The target was bacterial ureidoglycolate lyase.

Target sequence: MKKIKIKSLTAEAFNGYGSFYDLINPTGHNLGDFYHDHILYPVSGNQPIGFSTLISKKSDEMIVKKAEYHNYTSEIILPLDGDIIVYVAPPSKNPVPELAEAFLVPQGTMIKLNTGVWHMCPFSVEDITHIMVALPERVYSNDCSVVEYAEEQYIEIIM

Starting minibinder sequence: QSPRPTELNDDNDDGLFKAALSFLASRFGIRLPSVEGRSYASLSPEDKEMFEDKYEEALERMRRR

Predicted structure:
């Protein structure tokens, strides 16, 4: 089982998977106290965006046995009350878990996963973390491609 | 006999095609002007093969690091 280490969330390391922004300690362009347009979420038409809660509980071992991607949408993930570990891999039709990377996403840092990026439910560093997830309405029912890994493809995330 | 990571079909994979092009551009600085802005289904077989080869090569670079 391949083991991967958790990476710090930097623009260089996360490049290609998406973008991120610290909502609690914001920097960069602003209009006074308003730090605008640091994460851009492309939308088309009048499809509603759903804002959902995901509850993540700490696991003894961080083993990734499956992954998913969305064909037509980005995904927003925001840990509200703890740090999380986000698993990503390059866009592809056939899964590439051998290329997967894992990132520490601090509490209050928003990430946007680009369309097509392989991912799964984040792991929690704390015993329990509440996560805001934003996607177009019902996307994971209508636009969610899931692959179960073969056992030899499992990935363990280690500190 | 493993399939290629990006072996796409005309009917359902245009989103993945565009995602792969975006990944090439952002992660590797590689642009493919002959296919940018087009749907996957509209590509000639030659352009499809060129895209598949370029993307597979890029992912192989990641494997080797």

All structures and binding effects described here were predicted by computation, and none was measured experimentally.

In trial 1, F23Y/R27P was predicted to engage the target far more weakly than the starting design, which remained the incumbent. In helix 1, tyrosine kept most of the phenylalanine's packing but lost target Y17. Proline gave up the arginine's salt bridge to target E101 and hydrogen bond to the target N15 backbone, and may also have strained the helix.

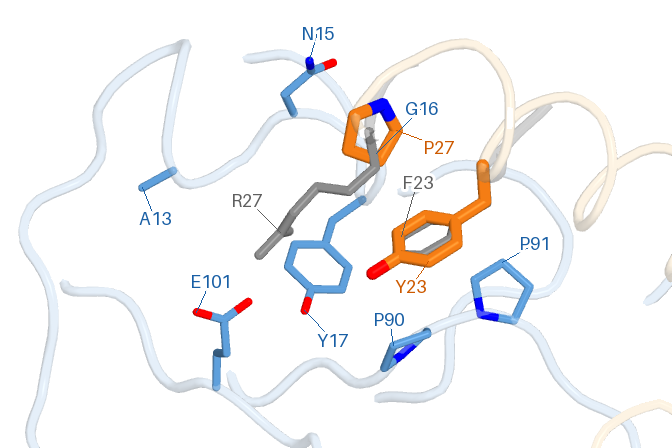
F23Y/R27P near target N15, Y17, P91 and E101, with old side chains in gray, new ones in orange and target residues in blue. In every panel, a dashed line is a polar contact in that particular model; some don't hold up in repeat predictions, and the text doesn't count them.

For trial 2, R4K/S26D/L59E, modelled binding deteriorated sharply. In helix 2, L59 had rested against target P90 and L99, whereas glutamate reached only the latter, and its charge probably suited this nonpolar patch poorly. Hydrogen bonds from binder positions 4 and 27 to target N94 and N15, respectively, also disappeared.

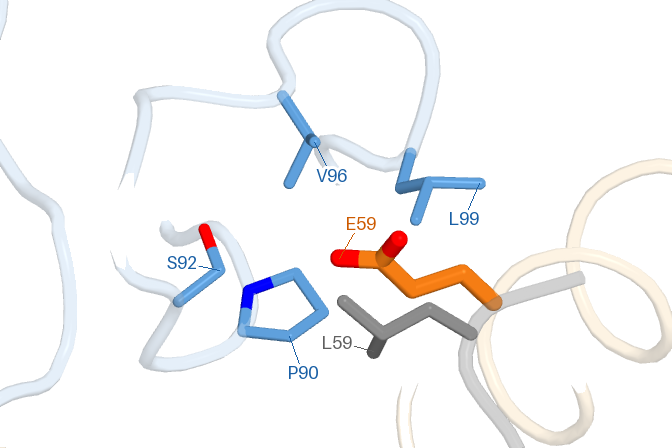
L59E beside target P90, S92, V96 and L99.

Trial 3, P5V/L8F/N9D/N12D, was expected to bind more weakly than the incumbent. All the edits lay in the binder's N-terminal loop. V5 kept the backbone pairing with target K93 and met V96, but lost the pairing with target N94. The other edited positions had little contact before or after.

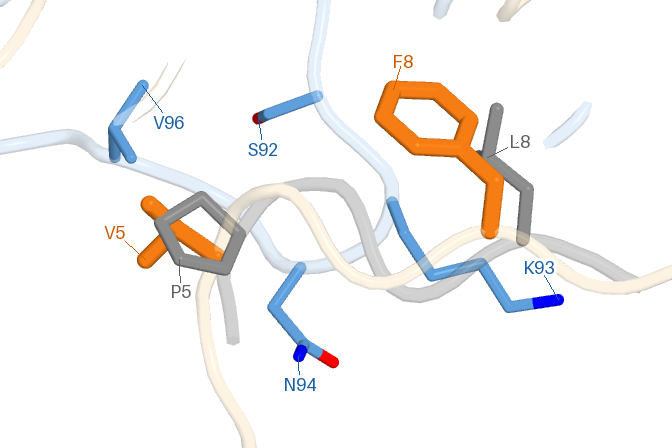
P5V/L8F near target S92, K93, N94 and V96.

Taking on D13E/L16F/F23H in trial 4 brought a predicted loss of binding. These helix 1 edits removed the D13 salt bridge to target K93, the L16 contacts with target Y69 and N71, and the F23 contact with target Y17. The binder shifted, and new polar contacts, including one from H23 to the target G16 backbone, apparently did not compensate.

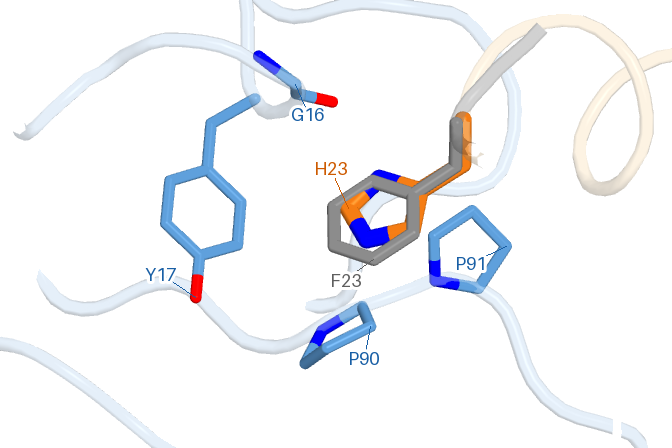
F23H beside target G16, Y17, P90 and P91.

With R4A/E7A/N9H/L59A in trial 5, computed engagement faded. A4 lacked the backbone hydrogen bond to target N94, and A59 seemed too short to reach target P90. The binder again moved, separating its D13 from target K93, so the loss could not be assigned to one edit.

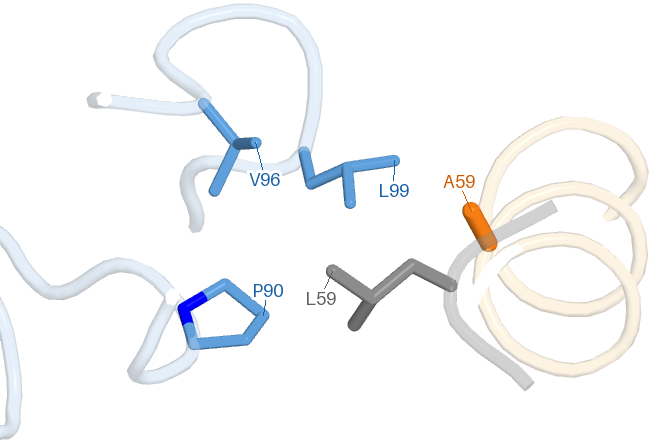
L59A beside target P90, V96 and L99.

For trial 6, P5A/A20I, predicted binding improved, and the variant became the incumbent. A5 preserved the loop's backbone pairing with target K93 and N94. In helix 1, A20 had only grazed target P91, whereas isoleucine packed against it, while binder A19 exchanged that proline for target T115. Better nonpolar coverage of the proline ring was a plausible cause, although neither edit was tested alone.

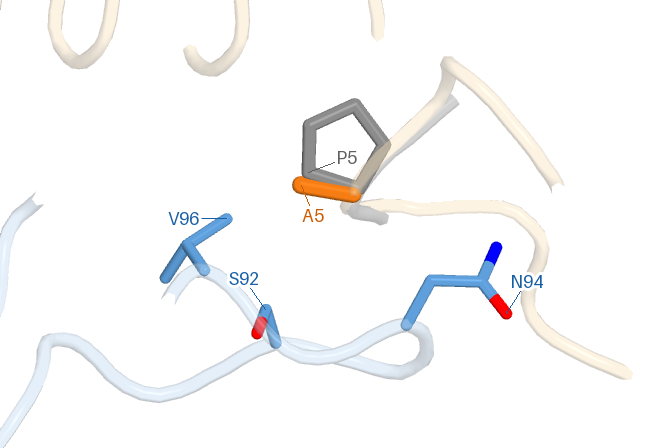
P5A near target S92, N94 and V96.

Trial 7, D13E/F23Q, was expected to bind far more weakly than this incumbent. As in trial 4, E13 failed to hold target K93 despite retaining the charge, suggesting that side-chain length mattered. Glutamine kept target P90 and P91 but lost G16 and Y17, which the aromatic ring had also covered. The binder shifted, and its loop lost backbone bonding to target K93 and N94.

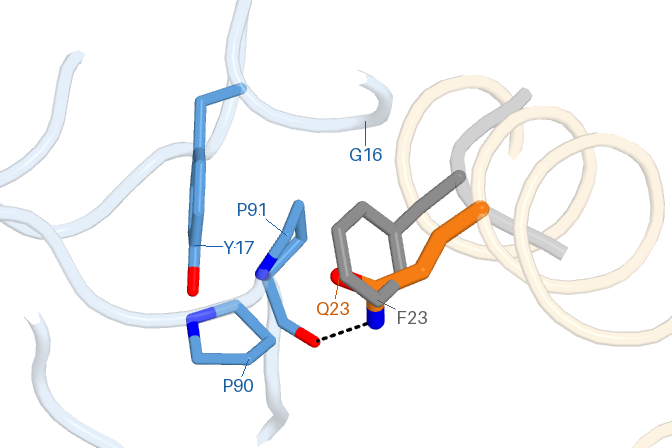
F23Q beside target G16, Y17, P90 and P91.

Introducing R4K/S26T in trial 8 made essentially no difference to predicted binding, and the incumbent was kept. Loop position 4 and helix 1 position 26 still formed hydrogen bonds to target N94 and N15, respectively. These used the binder's backbone, which probably explained the tolerance for similar side chains.

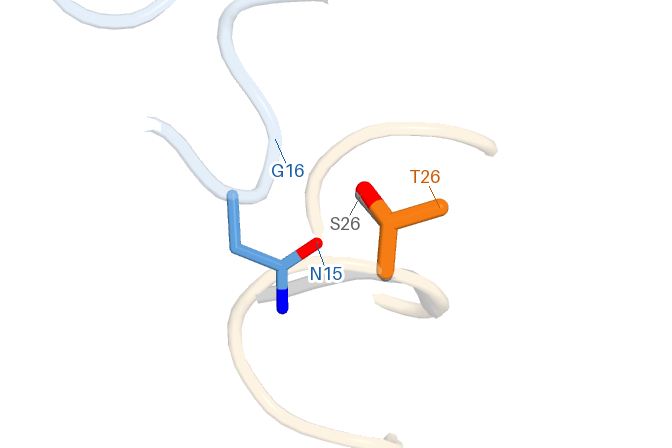
S26T beside target N15 and G16.

With A5I/F23E/R27F/R63Y in trial 9, modelled engagement fell steeply. The variant could not be placed reliably on the target, so its contacts were unknown. The edits put a charge where F23 had covered the target prolines and removed the arginines that had paired with target E101 and E98, any of which could have contributed.

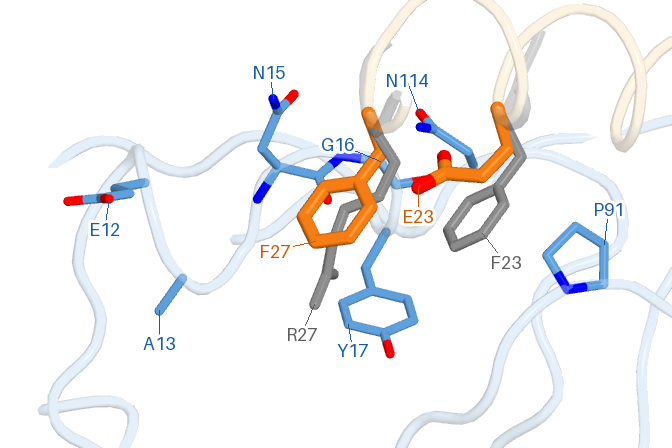
F23E/R27F, laid onto the incumbent's pose, near target N15, G16, Y17, P91 and N114.

For trial 10, L16K/I20V, computed binding deteriorated greatly. L16 had nestled among target Y69, P91, S92 and K93. Lysine made hydrogen bonds to the target backbone at S92 and G116, but lost target K93 and N71. Confining a positive charge near a target lysine may have been costly, and V20, though still on target P91, offered less nonpolar surface.

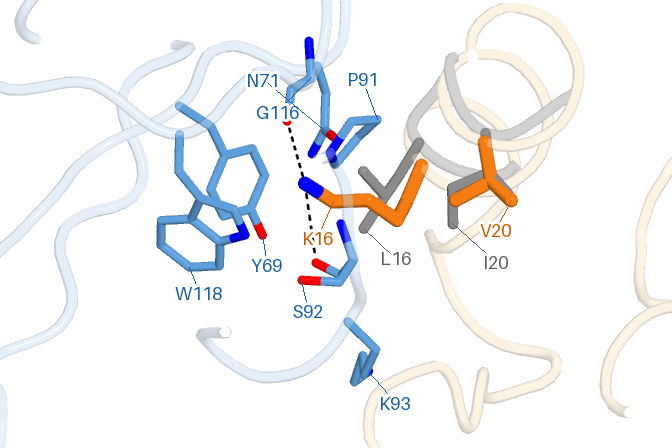
L16K/I20V near target Y69, N71, P91, S92, K93 and G116.

Trial 11, P3K/N12E/S26Q, was expected to bind more tightly and replaced the incumbent. In the loop, K3 settled against target N94, and E12 formed a salt bridge with target K93 where asparagine had made only glancing contacts. Q26 kept the backbone bond to target N15, while its longer side chain met target G16 and hydrogen-bonded to N114. Any of these additions could have helped.

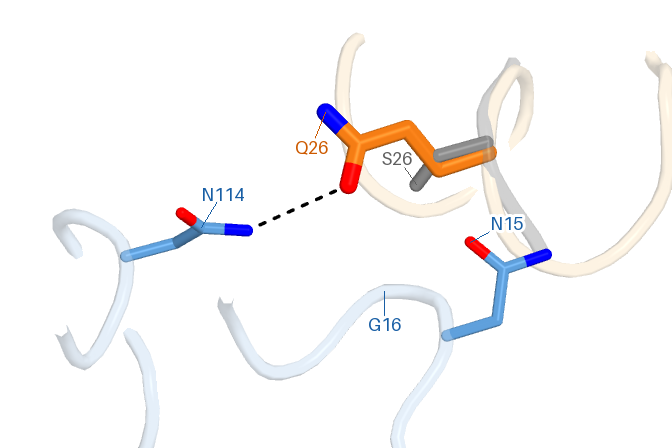
S26Q beside target N15, G16 and N114.

Applying R4K/L16F in trial 12 produced a large predicted loss of binding. K4 retained its backbone bond to target N94, and R4K had been tolerated in trial 8, making L16F the likelier cause. Phenylalanine lost the contacts with target P91 and N71, suggesting that a rigid ring fitted this site less well than branched leucine.

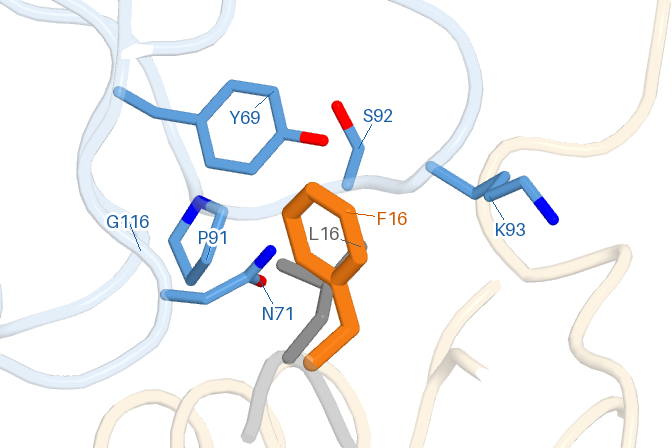
L16F among target Y69, N71, P91, S92 and K93.

With K3R/Q26D/L59M/M62F in trial 13, predicted engagement weakened greatly. The shorter D26 lost target G16 and N114. In helix 2, F62 left target P90 and lay against L99 and the acidic E101, probably a poorer setting for a nonpolar ring. R3 and M59 kept their predecessors' partners, which pointed tentatively to positions 26 and 62.

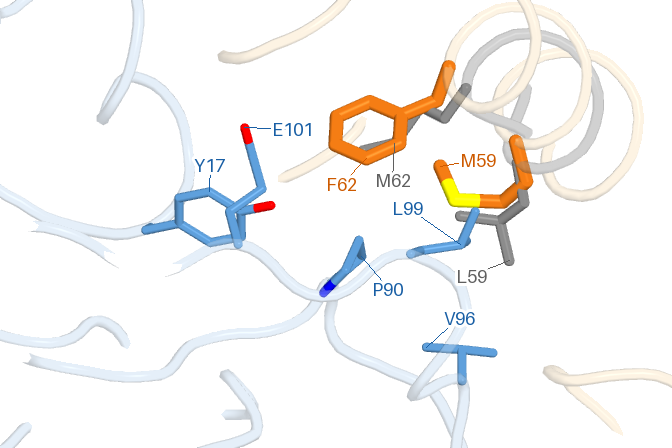
L59M/M62F near target Y17, P90, V96, L99 and E101.

For trial 14, E12D/R27Y/L59M, modelled binding declined. D12 no longer paired with target K93. Y27 leaned on target Y17 but could not reproduce the arginine's polar bonds to target E101 and N15. Because M59 again preserved its packing, the missing charge pairs seemed the likelier explanation.

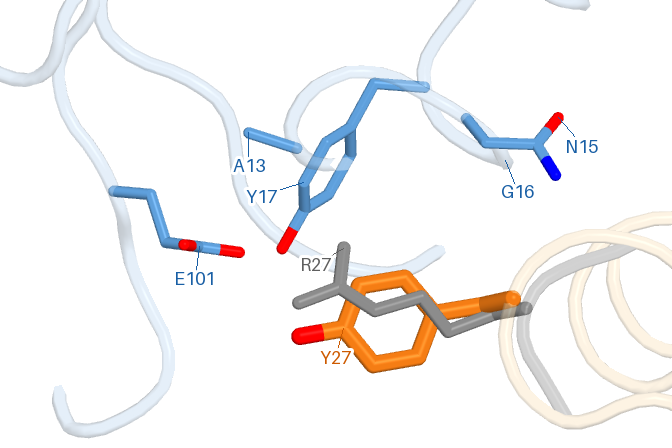
R27Y near target A13, N15, Y17 and E101.

Trial 15, K3Y/Y55F, was expected to bind less tightly than the incumbent. Removing the Y55 hydroxyl from helix 2 eliminated its hydrogen bond to the target P91 backbone, leaving the ring against target S92. Y3 also lost touch with target N94, so either edit could have been responsible.

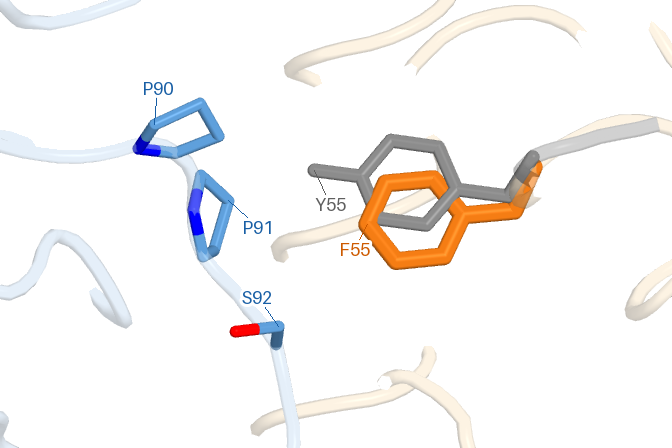
Y55F beside target P90, P91 and S92.

Taking on E7D/I20M/E52S/E57A in trial 16 improved predicted binding, and these edits were carried forward. In the loop, D7 hydrogen-bonded to target N94, which glutamate had only brushed. The longer, flexible M20 extended its packing from target P91 to S92. These gains may have outweighed the lost backbone bonds from A5 to target N94 and from L16 to target N71. Helix 2 positions 52 and 57 had no lasting target contact before or after, so their roles were unexplained.

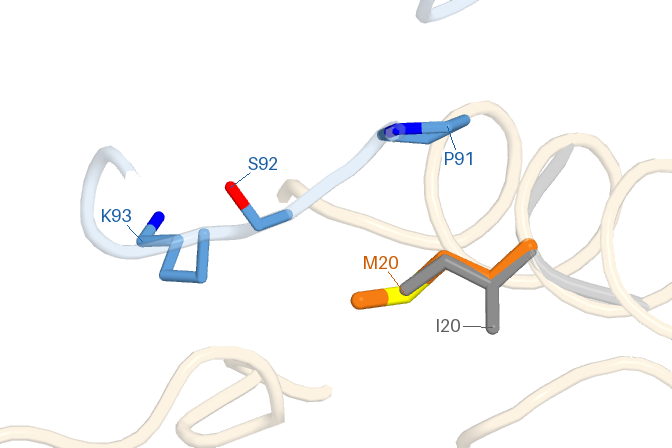
I20M beside target P91, S92 and K93.

With A5I/D7N/N9D/Q26D in trial 17, computed engagement diminished. I5 kept alanine's contacts, and position 9 remained peripheral. N7, however, lost the hydrogen bond to target N94, from which binder K3 also withdrew, and D26 again fell short of target G16 and N114. Either set of losses could have accounted for the decline.

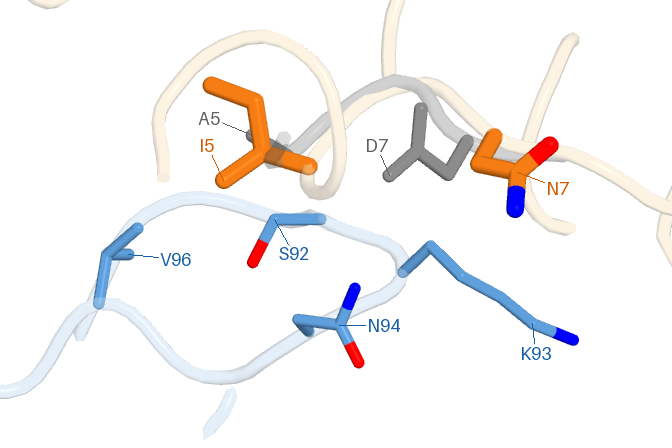
A5I/D7N near target S92, K93, N94 and V96.

For trial 18, L16M/A19K/M20E/R65Q, predicted binding deteriorated severely. M16 kept leucine's partners, K19 additionally reached target G116, and terminal position 65 stayed off the interface. E20 traded packing against target P91 for a hydrogen bond to the K93 backbone, while the binder's loop lost hydrogen bonds to target K93 and N94. Charges on this nonpolar face of helix 1 may have disturbed both regions.

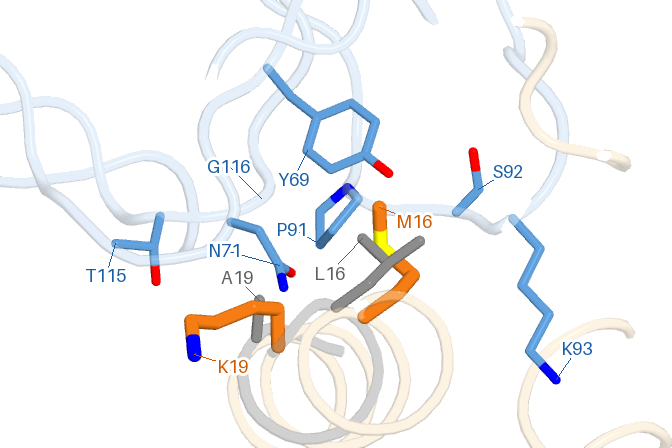
L16M/A19K near target Y69, P91, S92, K93, T115 and G116.

Trial 19, A19D/L59A, was expected to bind far more weakly than the incumbent. D19 gained hydrogen bonds to target T115 and the G116 backbone, but these may not have repaid the cost of stripping water from a carboxylate. A59 lost target P90, as in trial 5, and binder D7 no longer bonded to target N94.

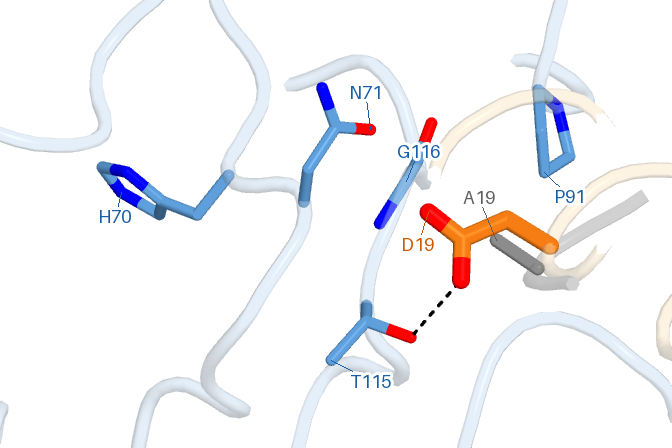
A19D near target H70, N71, P91, T115 and G116.

The best design was that of trial 16, which combined P3K/P5A/E7D/N12E/A20M/S26Q/E52S/E57A relative to the start. It was predicted to bind far better than the starting design, and its interface was modelled with confidence.

Final sequence: QSKRATDLNDDEDDGLFKAMLSFLAQRFGIRLPSVEGRSYASLSPEDKEMFSDKYEAALERMRRR

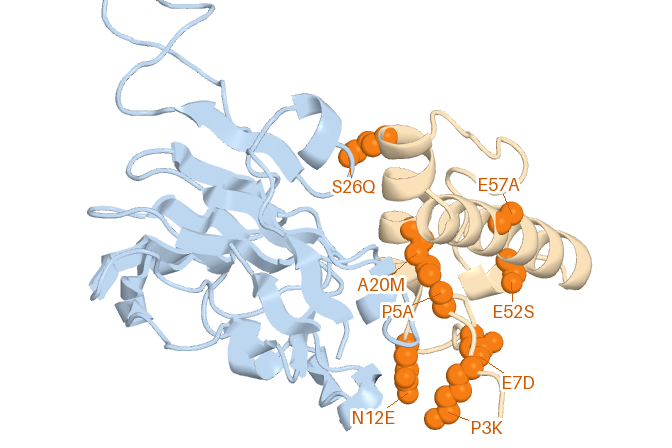
The final complex, with the target in pale blue, the binder in pale orange and side chains that differ from the start as orange spheres.

Although edits were always tested in groups, the predictions favored nonpolar coverage of target P90 and P91 and their neighbors. On the binder, this meant leucine at 16, a small alanine at 19, methionine or isoleucine at 20 and phenylalanine at 23, supported by L59 and M62 from helix 2. Around that core they favored polar groups of suitable reach: E12 and D13 for target K93, D7 for target N94, Q26 for target N114, R27 and R63 for target E101 and E98, and the Y55 hydroxyl for the target P91 backbone. Binder positions 4 and 5 contributed mainly through backbone bonds to target N94 and K93. The predictions disfavored variants that put charges into the nonpolar core, replaced F23, placed aromatic rings at 16 or 62, shortened 59, put aspartate at 26 or removed R27, even when new hydrogen bonds appeared.